Side-chain changes in an antibody Fv modelled against AlpA

The target was AlpA, a putative DNA-binding transcriptional regulator from Actinomycetes, possibly a single domain of it: MAAATKSRPRPGYANTDQAAAYLGVAKQTLANWRSTGRGPKFSRRGRVVRYRWADLDAWMAGEQR

The starting binder was an antibody Fv with these heavy and light variable domains: VH: QVQLVQSGSELKKPGASVKVSCKASEYTSKYYVINWVKQAPGQGFEWMGWIFTYIGTLTYAQGFTGRFVFSLDTSVSTAYLQISSLKAEDTATYYCANRIESYFQYWGQGTTVTVSS VL: DVVMTQTPPSLPVNPGEPASISCRSSQSLLGSDGITTLHWYLQKPGQSPQLLIYKVSNRASGVPDRFSGSGSGTDFTLKISWVEAEDVGVYFCSQFRLSRSTFGGGTKLEIK

Folding the sequences together gives this model.
């Protein structure tokens, strides 16, 4: 009965390209949101921007209102 | 540019299972989101949900949370739709489609599943 | 879930005449990014669907400029300024919000 799933292990973070694809928005939309204090929570480590997958899900849940 | 090639059409009896494949032609695409869409004969489209090929996260549309399973084999760039306990109402053409931002840019050729006694 | 209501379900048209198809959503399709995620597809007889118009008014590659899309909020229109025989098929609107999609019921365009 159970289907075999061969998906990759979920990494802890998404980069901007992955987050944009996941949310269905343009990459520039995420960049604009970061600069204006809108959109999903993100973190910056050095020059690298990253998103927790749970934060992307939480942001989408909040937008349903 | 992505081409999606689906497995061949199938004739099934009620109660059987079917597994439709959707192979992406592009090796370097790591970010595509495969959506599954049902079109019953002479009818419009029902969105069934999607699977994110990079990490396997998925969503099923309401009405497709039971007998329908999306899965991946990333080693061969292939997404699958499995339908168990087939019913006559499952007779349809099933499409996979690659989502770009919010729209379906690339569509597979469709796989017709016919469920008849 | 966002309900998409499409009218008319059937649209017979003489060649060379205009055509207009309406699509209404049960909720606004305007996202917080200012983008309205309403799209149009055409399924020609015996073919897979193809993208026609994305984000309300943007023509997909290869789509003639006689096709145009308009609308905002919950009300949207696809217009063909001049119908040709090759335009026959079923036209579908769709929405995408918060990673979920739904389709309108379709409009079958036929040549009288």
């Amino acid at each position: 009965m159970a289907a075999a799933t061969k998906s990759r292990p979920r990494p802890g973070y998404a980069n901007t390209d992955q987050a944009a694809a996941y949310l269905g928005v343009a990459k520039q939309t995420l960049a604009n949101w970061r600069s204006t204090g809108r959109g999903p929570k993100f973190s910056r480590r050095g020059r690298v921007v990253r998103y927790r997958w749970a934060d992307l899900d939480a942001w989408m849940a909040g937008e349903q209102r | 540019q992505v081409q999606l090639v689906q497995s061949g059409s199938e004739l099934k009896k009620p109660g059987a299972s079917v597994k439709v494949s959707c192979k992406a032609s592009e090796y370097t695409s790591k970010y595509y989101v495969i959506n599954w869409v049902k079109q019953a004969p002479g009818q419009g489209f029902e969105w069934m949900g999607w699977i994110f090929t990079y990490i396997g996260t998925l969503t099923y549309a309401q009405g497709f949370t039971g007998r329908f399973v999306f899965s991946l084999d990333t080693s061969v760039s292939t997404a699958y739709l499995q339908i168990s306990s087939l019913k006559a109402e499952d007779t349809a053409t099933y499409y996979c489609a690659n989502r770009i931002e919010s729209y379906f840019q690339y569509w597979g050729q469709g796989t017709t599943v016919t469920v008849s006694s | 879930d966002v309900v998409m209501t499409q009218t008319p379900p059937s649209l017979p048209v003489n060649p060379g005449e205009p055509a207009s198809i309406s699509c209404r959503s049960s909720q606004s399709l305007l996202g917080s990014d200012g983008i309205t995620t309403l799209h149009w597809y055409l399924q020609k007889p015996g073919q897979s669907p193809q993208l026609l118009i994305y984000k309300v008014s943007n023509r997909a590659s290869g789509v003639p400029d006689r096709f145009s899309g308009s609308g905002s909020g919950t009300d949207f229109t696809l217009k063909i300024s001049w119908v040709e025989a090759e335009d026959v098929g079923v036209y579908f609107c769709s929405q995408f919000r918060l990673s979920r999609s739904t389709f309108g019921g379709g409009t079958k365009l036929e040549i009288k």

The site was a largely helical surface of the target. At the start, heavy Trp50, Phe52, Ile55 and Thr57, all in CDR-H2, covered a hydrophobic patch formed by target Ala21, Tyr22 and Trp53, while heavy Tyr31 and Tyr54 met target Gln18. The light chain reached target Gly24, Thr29 and Trp33, and the helix carrying target Glu63 and Gln64. Residues are numbered sequentially along each chain, not by an antibody convention. All structures and effects described here were computed from predicted interfaces, and none was measured.

With light p.Ser32Leu, the first mutant was predicted to bind about as avidly as the starting design. The serine, in CDR-L1, had hydrogen-bonded to target Glu63. In a shifted pose, leucine lay against target Trp59 and Glu63 and made backbone hydrogen bonds with target Arg38 and Glu63. Exchanging a polar side-chain contact for hydrophobic packing seemed an even trade, and the serine stayed.

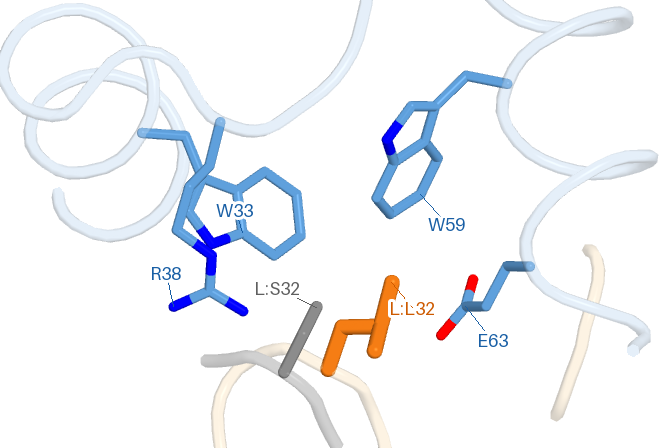
Light p.Ser32Leu near target Trp33, Arg38, Trp59 and Glu63, with the old side chain in gray, the new one in orange and the target's residues in blue. Throughout, dashed lines are the polar contacts of just the one model drawn; the discussion ignores those that don't recur across predictions.

Heavy p.Tyr31Asn and p.Ile55Glu, made together, seemed to do little to predicted binding. In CDR-H1, the tyrosine had rested on target Gln18, whereas asparagine only grazed target Asp17 and Gln18. In CDR-H2, glutamate kept the isoleucine's contact with target Arg10 but exchanged target Trp53 for Pro11, and no salt bridge appeared. Heavy Val33 also reached target Ala21. The separate effects could not be told apart, and neither change was kept.

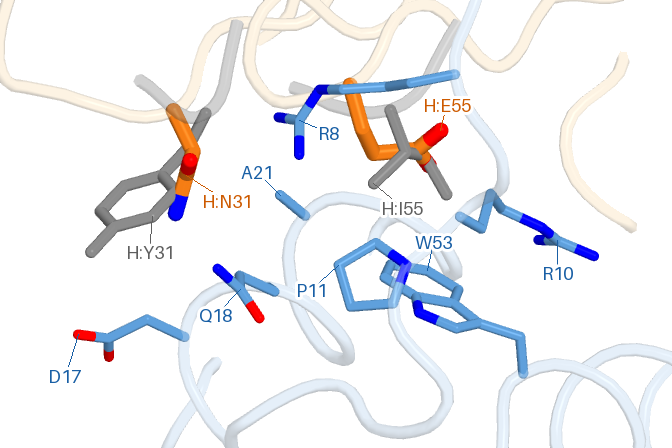
Heavy p.Tyr31Asn and p.Ile55Glu among target Arg10, Pro11, Asp17, Gln18, Ala21 and Trp53.

Carrying heavy p.Tyr31Leu alone, the modelled complex appeared more stable than the starting one. Leucine packed against both target Asp17 and Gln18, where tyrosine had met only the latter. The pose moved, bringing light Phe96 onto target Leu23 and giving light Ser32 a backbone hydrogen bond with target Arg38. A compact aliphatic side chain may have fitted this helix better than the ring, although some of the benefit could have come from the distant contacts. This became the best design so far.

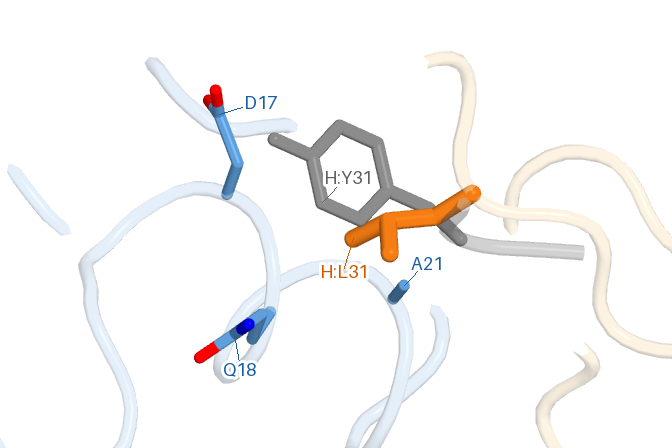
Heavy p.Tyr31Leu beside target Asp17, Gln18 and Ala21.

Computed for light p.Ser99Gly was tighter binding than that of the best design so far. This CDR-L3 serine had hydrogen-bonded to the backbone of target Tyr22, and glycine made no steady contact. As the pose adjusted, however, heavy Arg99 in CDR-H3 formed its own bond to the backbone of target Tyr22. Heavy Glu101 reached target Val25, and light Asp33 bonded to target Thr29. Removing the side chain probably left room for the arginine to take over as donor. The glycine was carried forward.

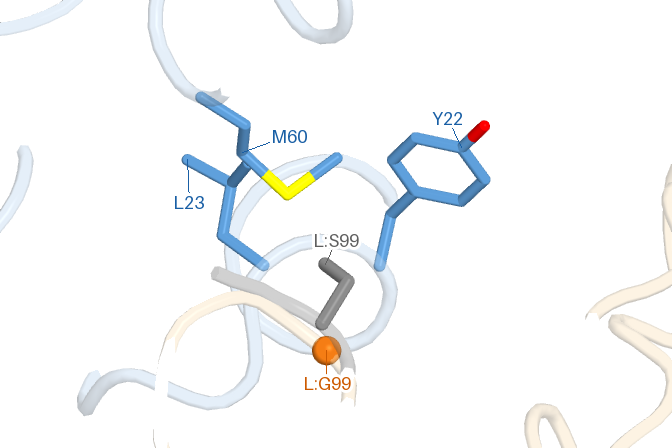
Light p.Ser99Gly near target Tyr22, Leu23 and Met60.

When heavy p.Lys30Asp and light p.Leu98Gly were added, recognition of the target was expected to improve. Heavy position 30, in CDR-H1, had no steady contact before or after. In CDR-L3, the leucine's packing on target Glu63 and Gln64 gave way to a backbone hydrogen bond between the glycine and target Gln64. Neighbouring light Arg97 gained bonds to the backbone of target Glu63 and Arg65, and heavy Tyr27 reached target Met1. Light Asp33 lost its bond to target Thr29, and heavy Val33 left target Ala21.

Glycine may have let the loop approach the end of the target's last helix, where backbone carbonyls are typically free to accept hydrogen bonds. Neither change was tested alone, so neither could take the credit. Both joined the best design so far.

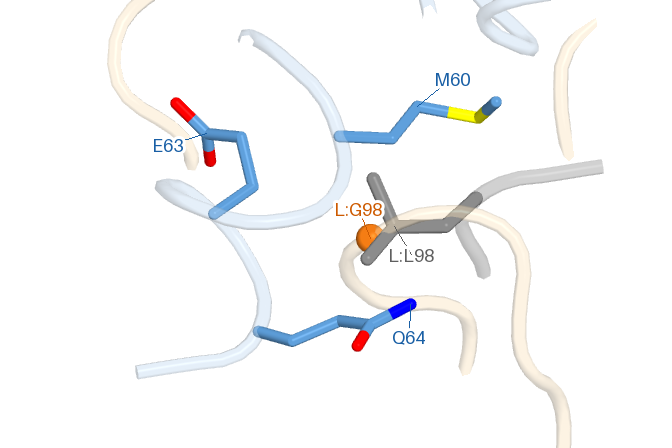
Light p.Leu98Gly beside target Met60, Glu63 and Gln64.

From what the model said, heavy p.Tyr27Phe with p.Tyr54Lys likely diminished binding. Heavy Tyr27 had lain on target Met1 and Ala2, but phenylalanine made no steady contact. Heavy Tyr54 had spanned target Ala3, Gln18 and Trp53, of which lysine kept only Gln18. The pose shifted, and heavy Tyr32 came away from target Gln18 and Ala21. A flexible, charged side chain was plausibly a poor cover for the target tryptophan, though the pairing left the cause uncertain. Both changes were dropped.

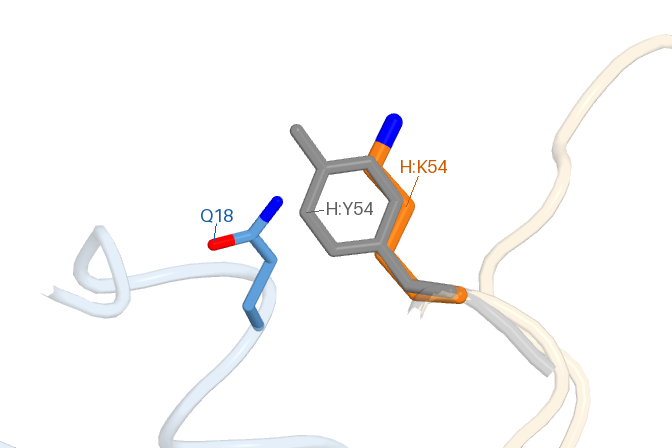
Heavy p.Tyr54Lys at target Gln18, with the old binder laid onto the new pose.

With heavy p.Tyr32Phe and light p.Gly98Phe, the binder was predicted to hold the target far less avidly. The CDR-H1 tyrosine had packed on target Ala3, Gln18 and Ala21, while its replacement held no steady contact. The light-chain phenylalanine lost the glycine's backbone bond with target Gln64 and merely brushed target Met60. In the altered pose, light Phe96 left target Leu23 and heavy Tyr27 left the target's N-terminus, and new contacts from heavy Leu31 and Tyr54 did not compensate. Bulk in CDR-L3, the missing hydroxyl in CDR-H1, or both could have been responsible. The pair was discarded.

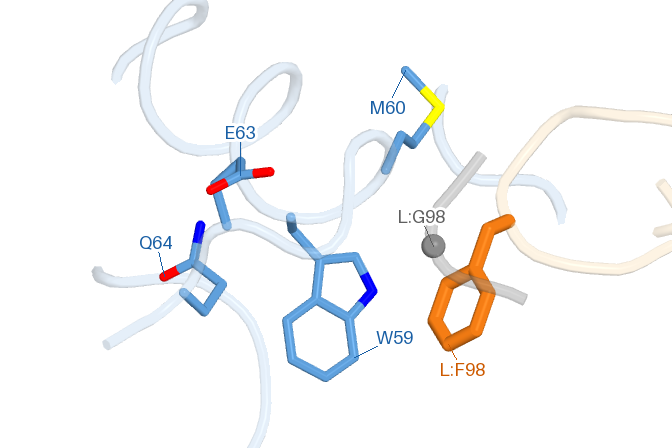
Light p.Gly98Phe near target Trp59, Met60, Glu63 and Gln64.

The light p.Ser101Thr change seemed to leave predicted affinity where it was. Neither residue at this CDR-L3 position made steady contact with the target, so the added methyl group presumably had nothing there to engage. The serine was retained.

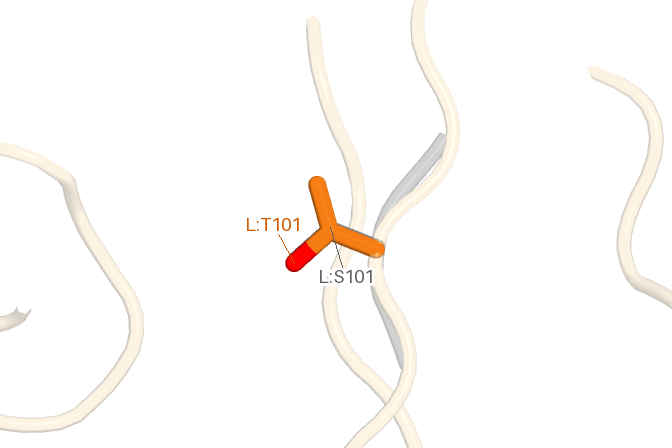
Light p.Ser101Thr, with no target residue close enough to be drawn.

Carrying light p.Ser32Ile, the computed complex appeared about as stable as the best design so far. Isoleucine gave up the hydrogen bonds with target Arg38 and Glu63 and settled against target Trp33 and Trp59. The accompanying shift cost heavy Tyr27 its contacts with target Met1 and Ala2, and light Arg97 its bond to target Arg65. As with leucine earlier, hydrophobic packing seemed only to offset what was lost, and the change was not adopted.

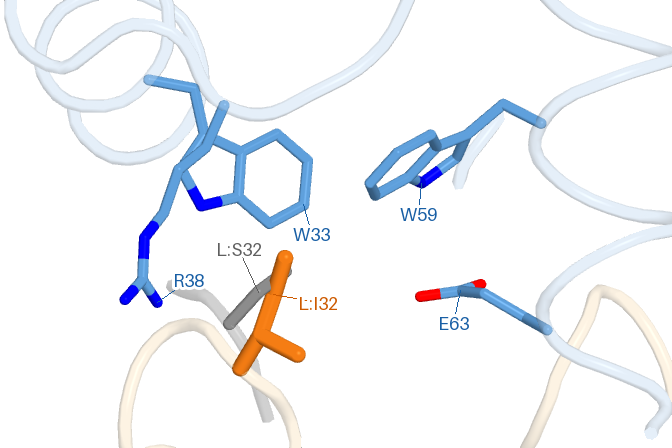
Light p.Ser32Ile among target Trp33, Arg38, Trp59 and Glu63.

For light p.Gly99Asn, the calculation gave weaker binding. Glycine had only skimmed target Met60. Asparagine packed against it and hydrogen-bonded to the backbone of target Tyr22, as the original serine had. Elsewhere, light Phe96 lost target Leu23, light Arg97 lost its bond to target Glu63, and heavy Tyr27 lost target Met1. Both serine and asparagine had thus made a direct bond and fared worse than glycine, suggesting that a side chain here interfered with better contacts around it. The glycine stayed.

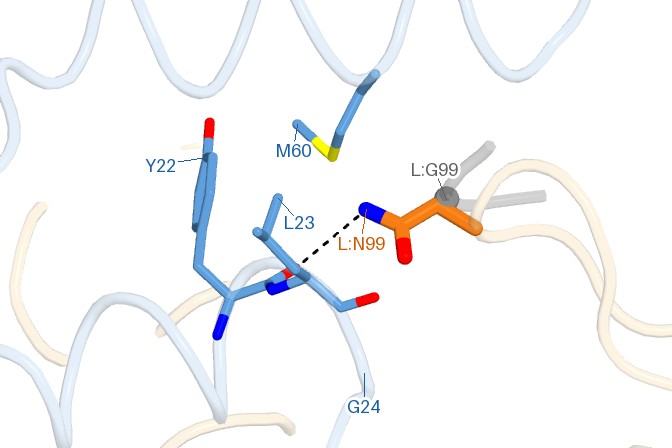
Light p.Gly99Asn near target Tyr22, Leu23, Gly24 and Met60.

With heavy p.Tyr54Leu in place, recognition was expected to continue essentially unaltered. The pose moved and the contact with target Ala3 went, but leucine still covered target Gln18 and Trp53. An aromatic ring therefore seemed unnecessary here. The result fitted the idea that lysine had suffered by leaving target Trp53, without proving it. The tyrosine was kept.

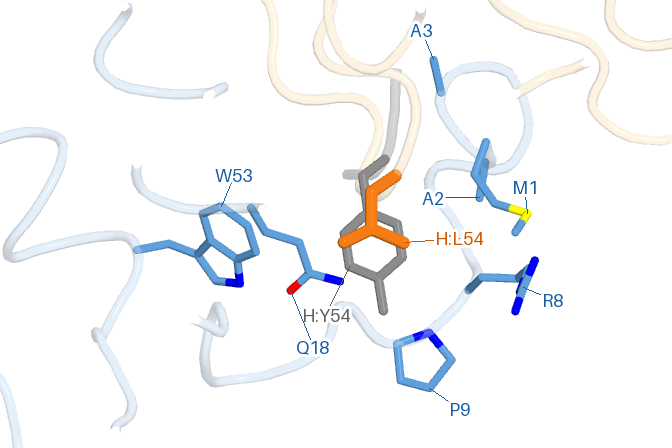
Heavy p.Tyr54Leu near target Gln18, Trp53 and N-terminal residues including Ala3.

According to the model, heavy p.Arg99Asp likely diminished binding by a large margin. The arginine had hydrogen-bonded to the backbone of target Ala21 and Tyr22, near the end of their helix. The mutant could not be placed on the target with confidence, so its contacts were unknown. Aspartate is short and negative and cannot ordinarily donate to backbone carbonyls, which offered a likely explanation. The change was rejected.

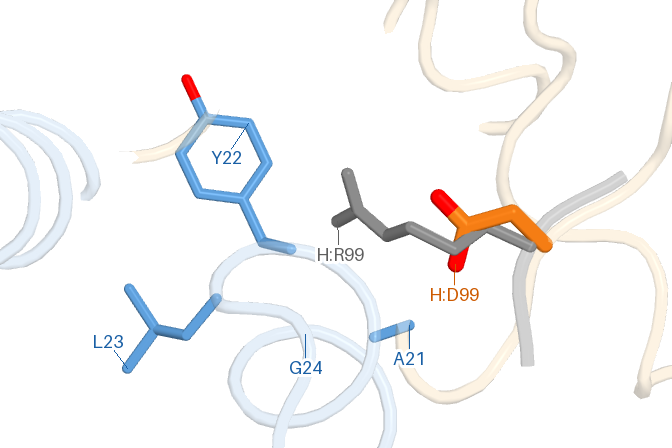
Heavy p.Arg99Asp near target Ala21, Tyr22, Leu23 and Gly24, with the mutant laid onto the earlier design's pose.

With light p.Asp33Thr, the modelled binder held the target much as before. This CDR-L1 aspartate had packed on target Thr29 and Trp33, and threonine kept only the tryptophan. The pose shifted, and heavy Tyr27 again left target Met1 and Ala2. The negative charge appeared dispensable, but nothing was gained and the change was set aside.

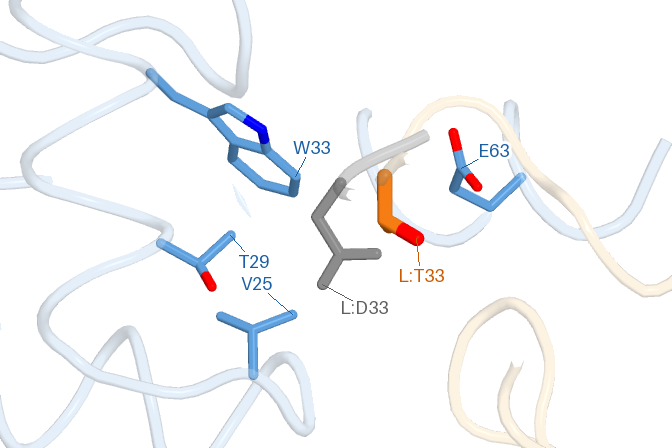
Light p.Asp33Thr near target Val25, Thr29, Trp33 and Glu63.

The heavy p.Ile55Arg change seemed to make little difference to computed binding. Arginine lay on target Trp53 as isoleucine had, perhaps using the aliphatic part of its side chain. In the shifted pose, heavy Leu31 packed on target Asp17 and Gln18 and heavy Tyr54 bonded to target Gln18, while heavy Tyr32 left that residue and heavy Tyr27 left the target's N-terminus. These exchanges apparently balanced, and the isoleucine remained.

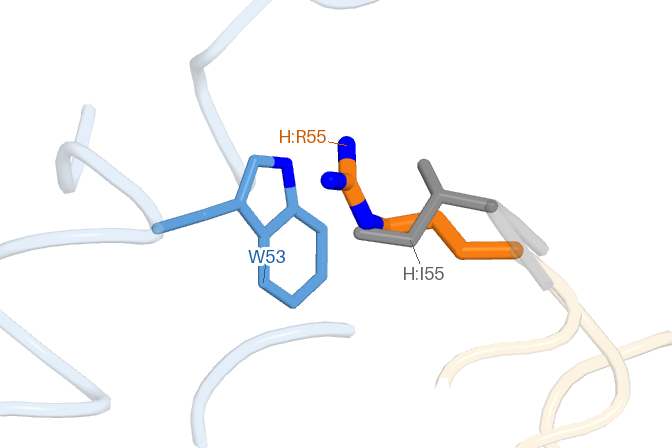
Heavy p.Ile55Arg beside target Trp53.

Carrying light p.Ser32Glu, the predicted complex appeared about as stable as the best design so far. Glutamate replaced the serine's hydrogen bonds with a salt bridge to target Arg38 and packing on target Trp33 and Trp59. As the pose moved, light Asp33 regained its bond to target Thr29, but light Arg97 lost target Arg65 and heavy Tyr27 lost target Met1 and Ala2. Even a complementary charge seemed to bring no net benefit here, and the change was not kept.

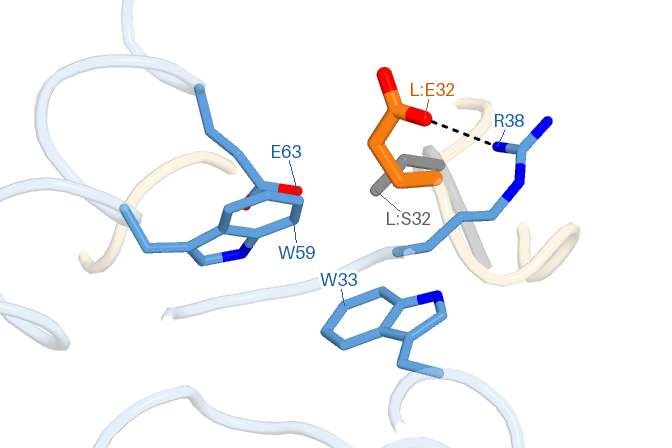
Light p.Ser32Glu among target Trp33, Arg38, Trp59 and Glu63.

The best design overall was the fifth mutant, which combined heavy p.Lys30Asp and p.Tyr31Leu with light p.Leu98Gly and p.Ser99Gly. Its interface was modelled with confidence, and it was predicted to bind far better than the starting design. Its sequence was: VH: QVQLVQSGSELKKPGASVKVSCKASEYTSDLYVINWVKQAPGQGFEWMGWIFTYIGTLTYAQGFTGRFVFSLDTSVSTAYLQISSLKAEDTATYYCANRIESYFQYWGQGTTVTVSS VL: DVVMTQTPPSLPVNPGEPASISCRSSQSLLGSDGITTLHWYLQKPGQSPQLLIYKVSNRASGVPDRFSGSGSGTDFTLKISWVEAEDVGVYFCSQFRGGRSTFGGGTKLEIK

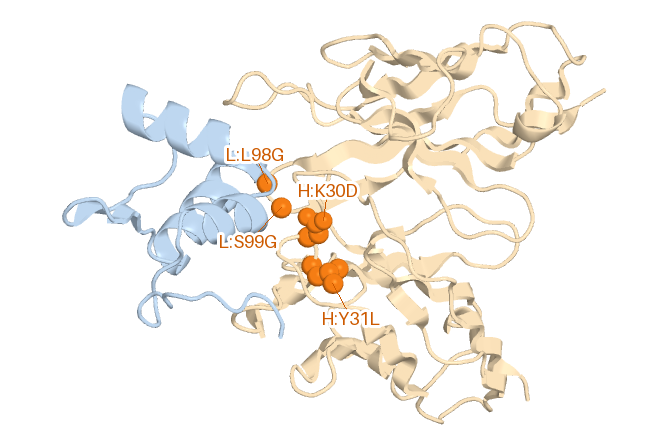
The whole final complex, with the target in pale blue, the binder in pale orange and the side chains that differ from the start as orange spheres.

Taken together, the predictions favored a hydrophobic cover over target Gln18, Ala21, Tyr22, Trp53 and Met60. Heavy Tyr32, Trp50, Phe52, Tyr54, Ile55 and Thr57 supplied it, with light Phe96 on target Leu23 and Gly24, although several of these were never varied. Heavy position 54 accepted tyrosine or leucine, and heavy position 55 isoleucine or arginine. Leucine was preferred to tyrosine at heavy position 31, perhaps indirectly, since it had no steady contact in the final model.

The predictions also favored arginines bonding to the target's backbone near helix ends: heavy Arg99 at target Ala21 and Tyr22, and light Arg97 at target Glu63 and Arg65. Glycine at light position 99, and probably at 98, seemed to make room for them. The clearest things to avoid were an acid at heavy position 99 and a polar side chain at light position 99. Lysine at heavy position 54 and phenylalanine at heavy positions 27 and 32 or light position 98 were suspect, but were tested only in pairs. Light positions 32, 33 and 101 tolerated the changes tried without benefit, and contact with target Met1 and Ala2 could be lost at little predicted cost.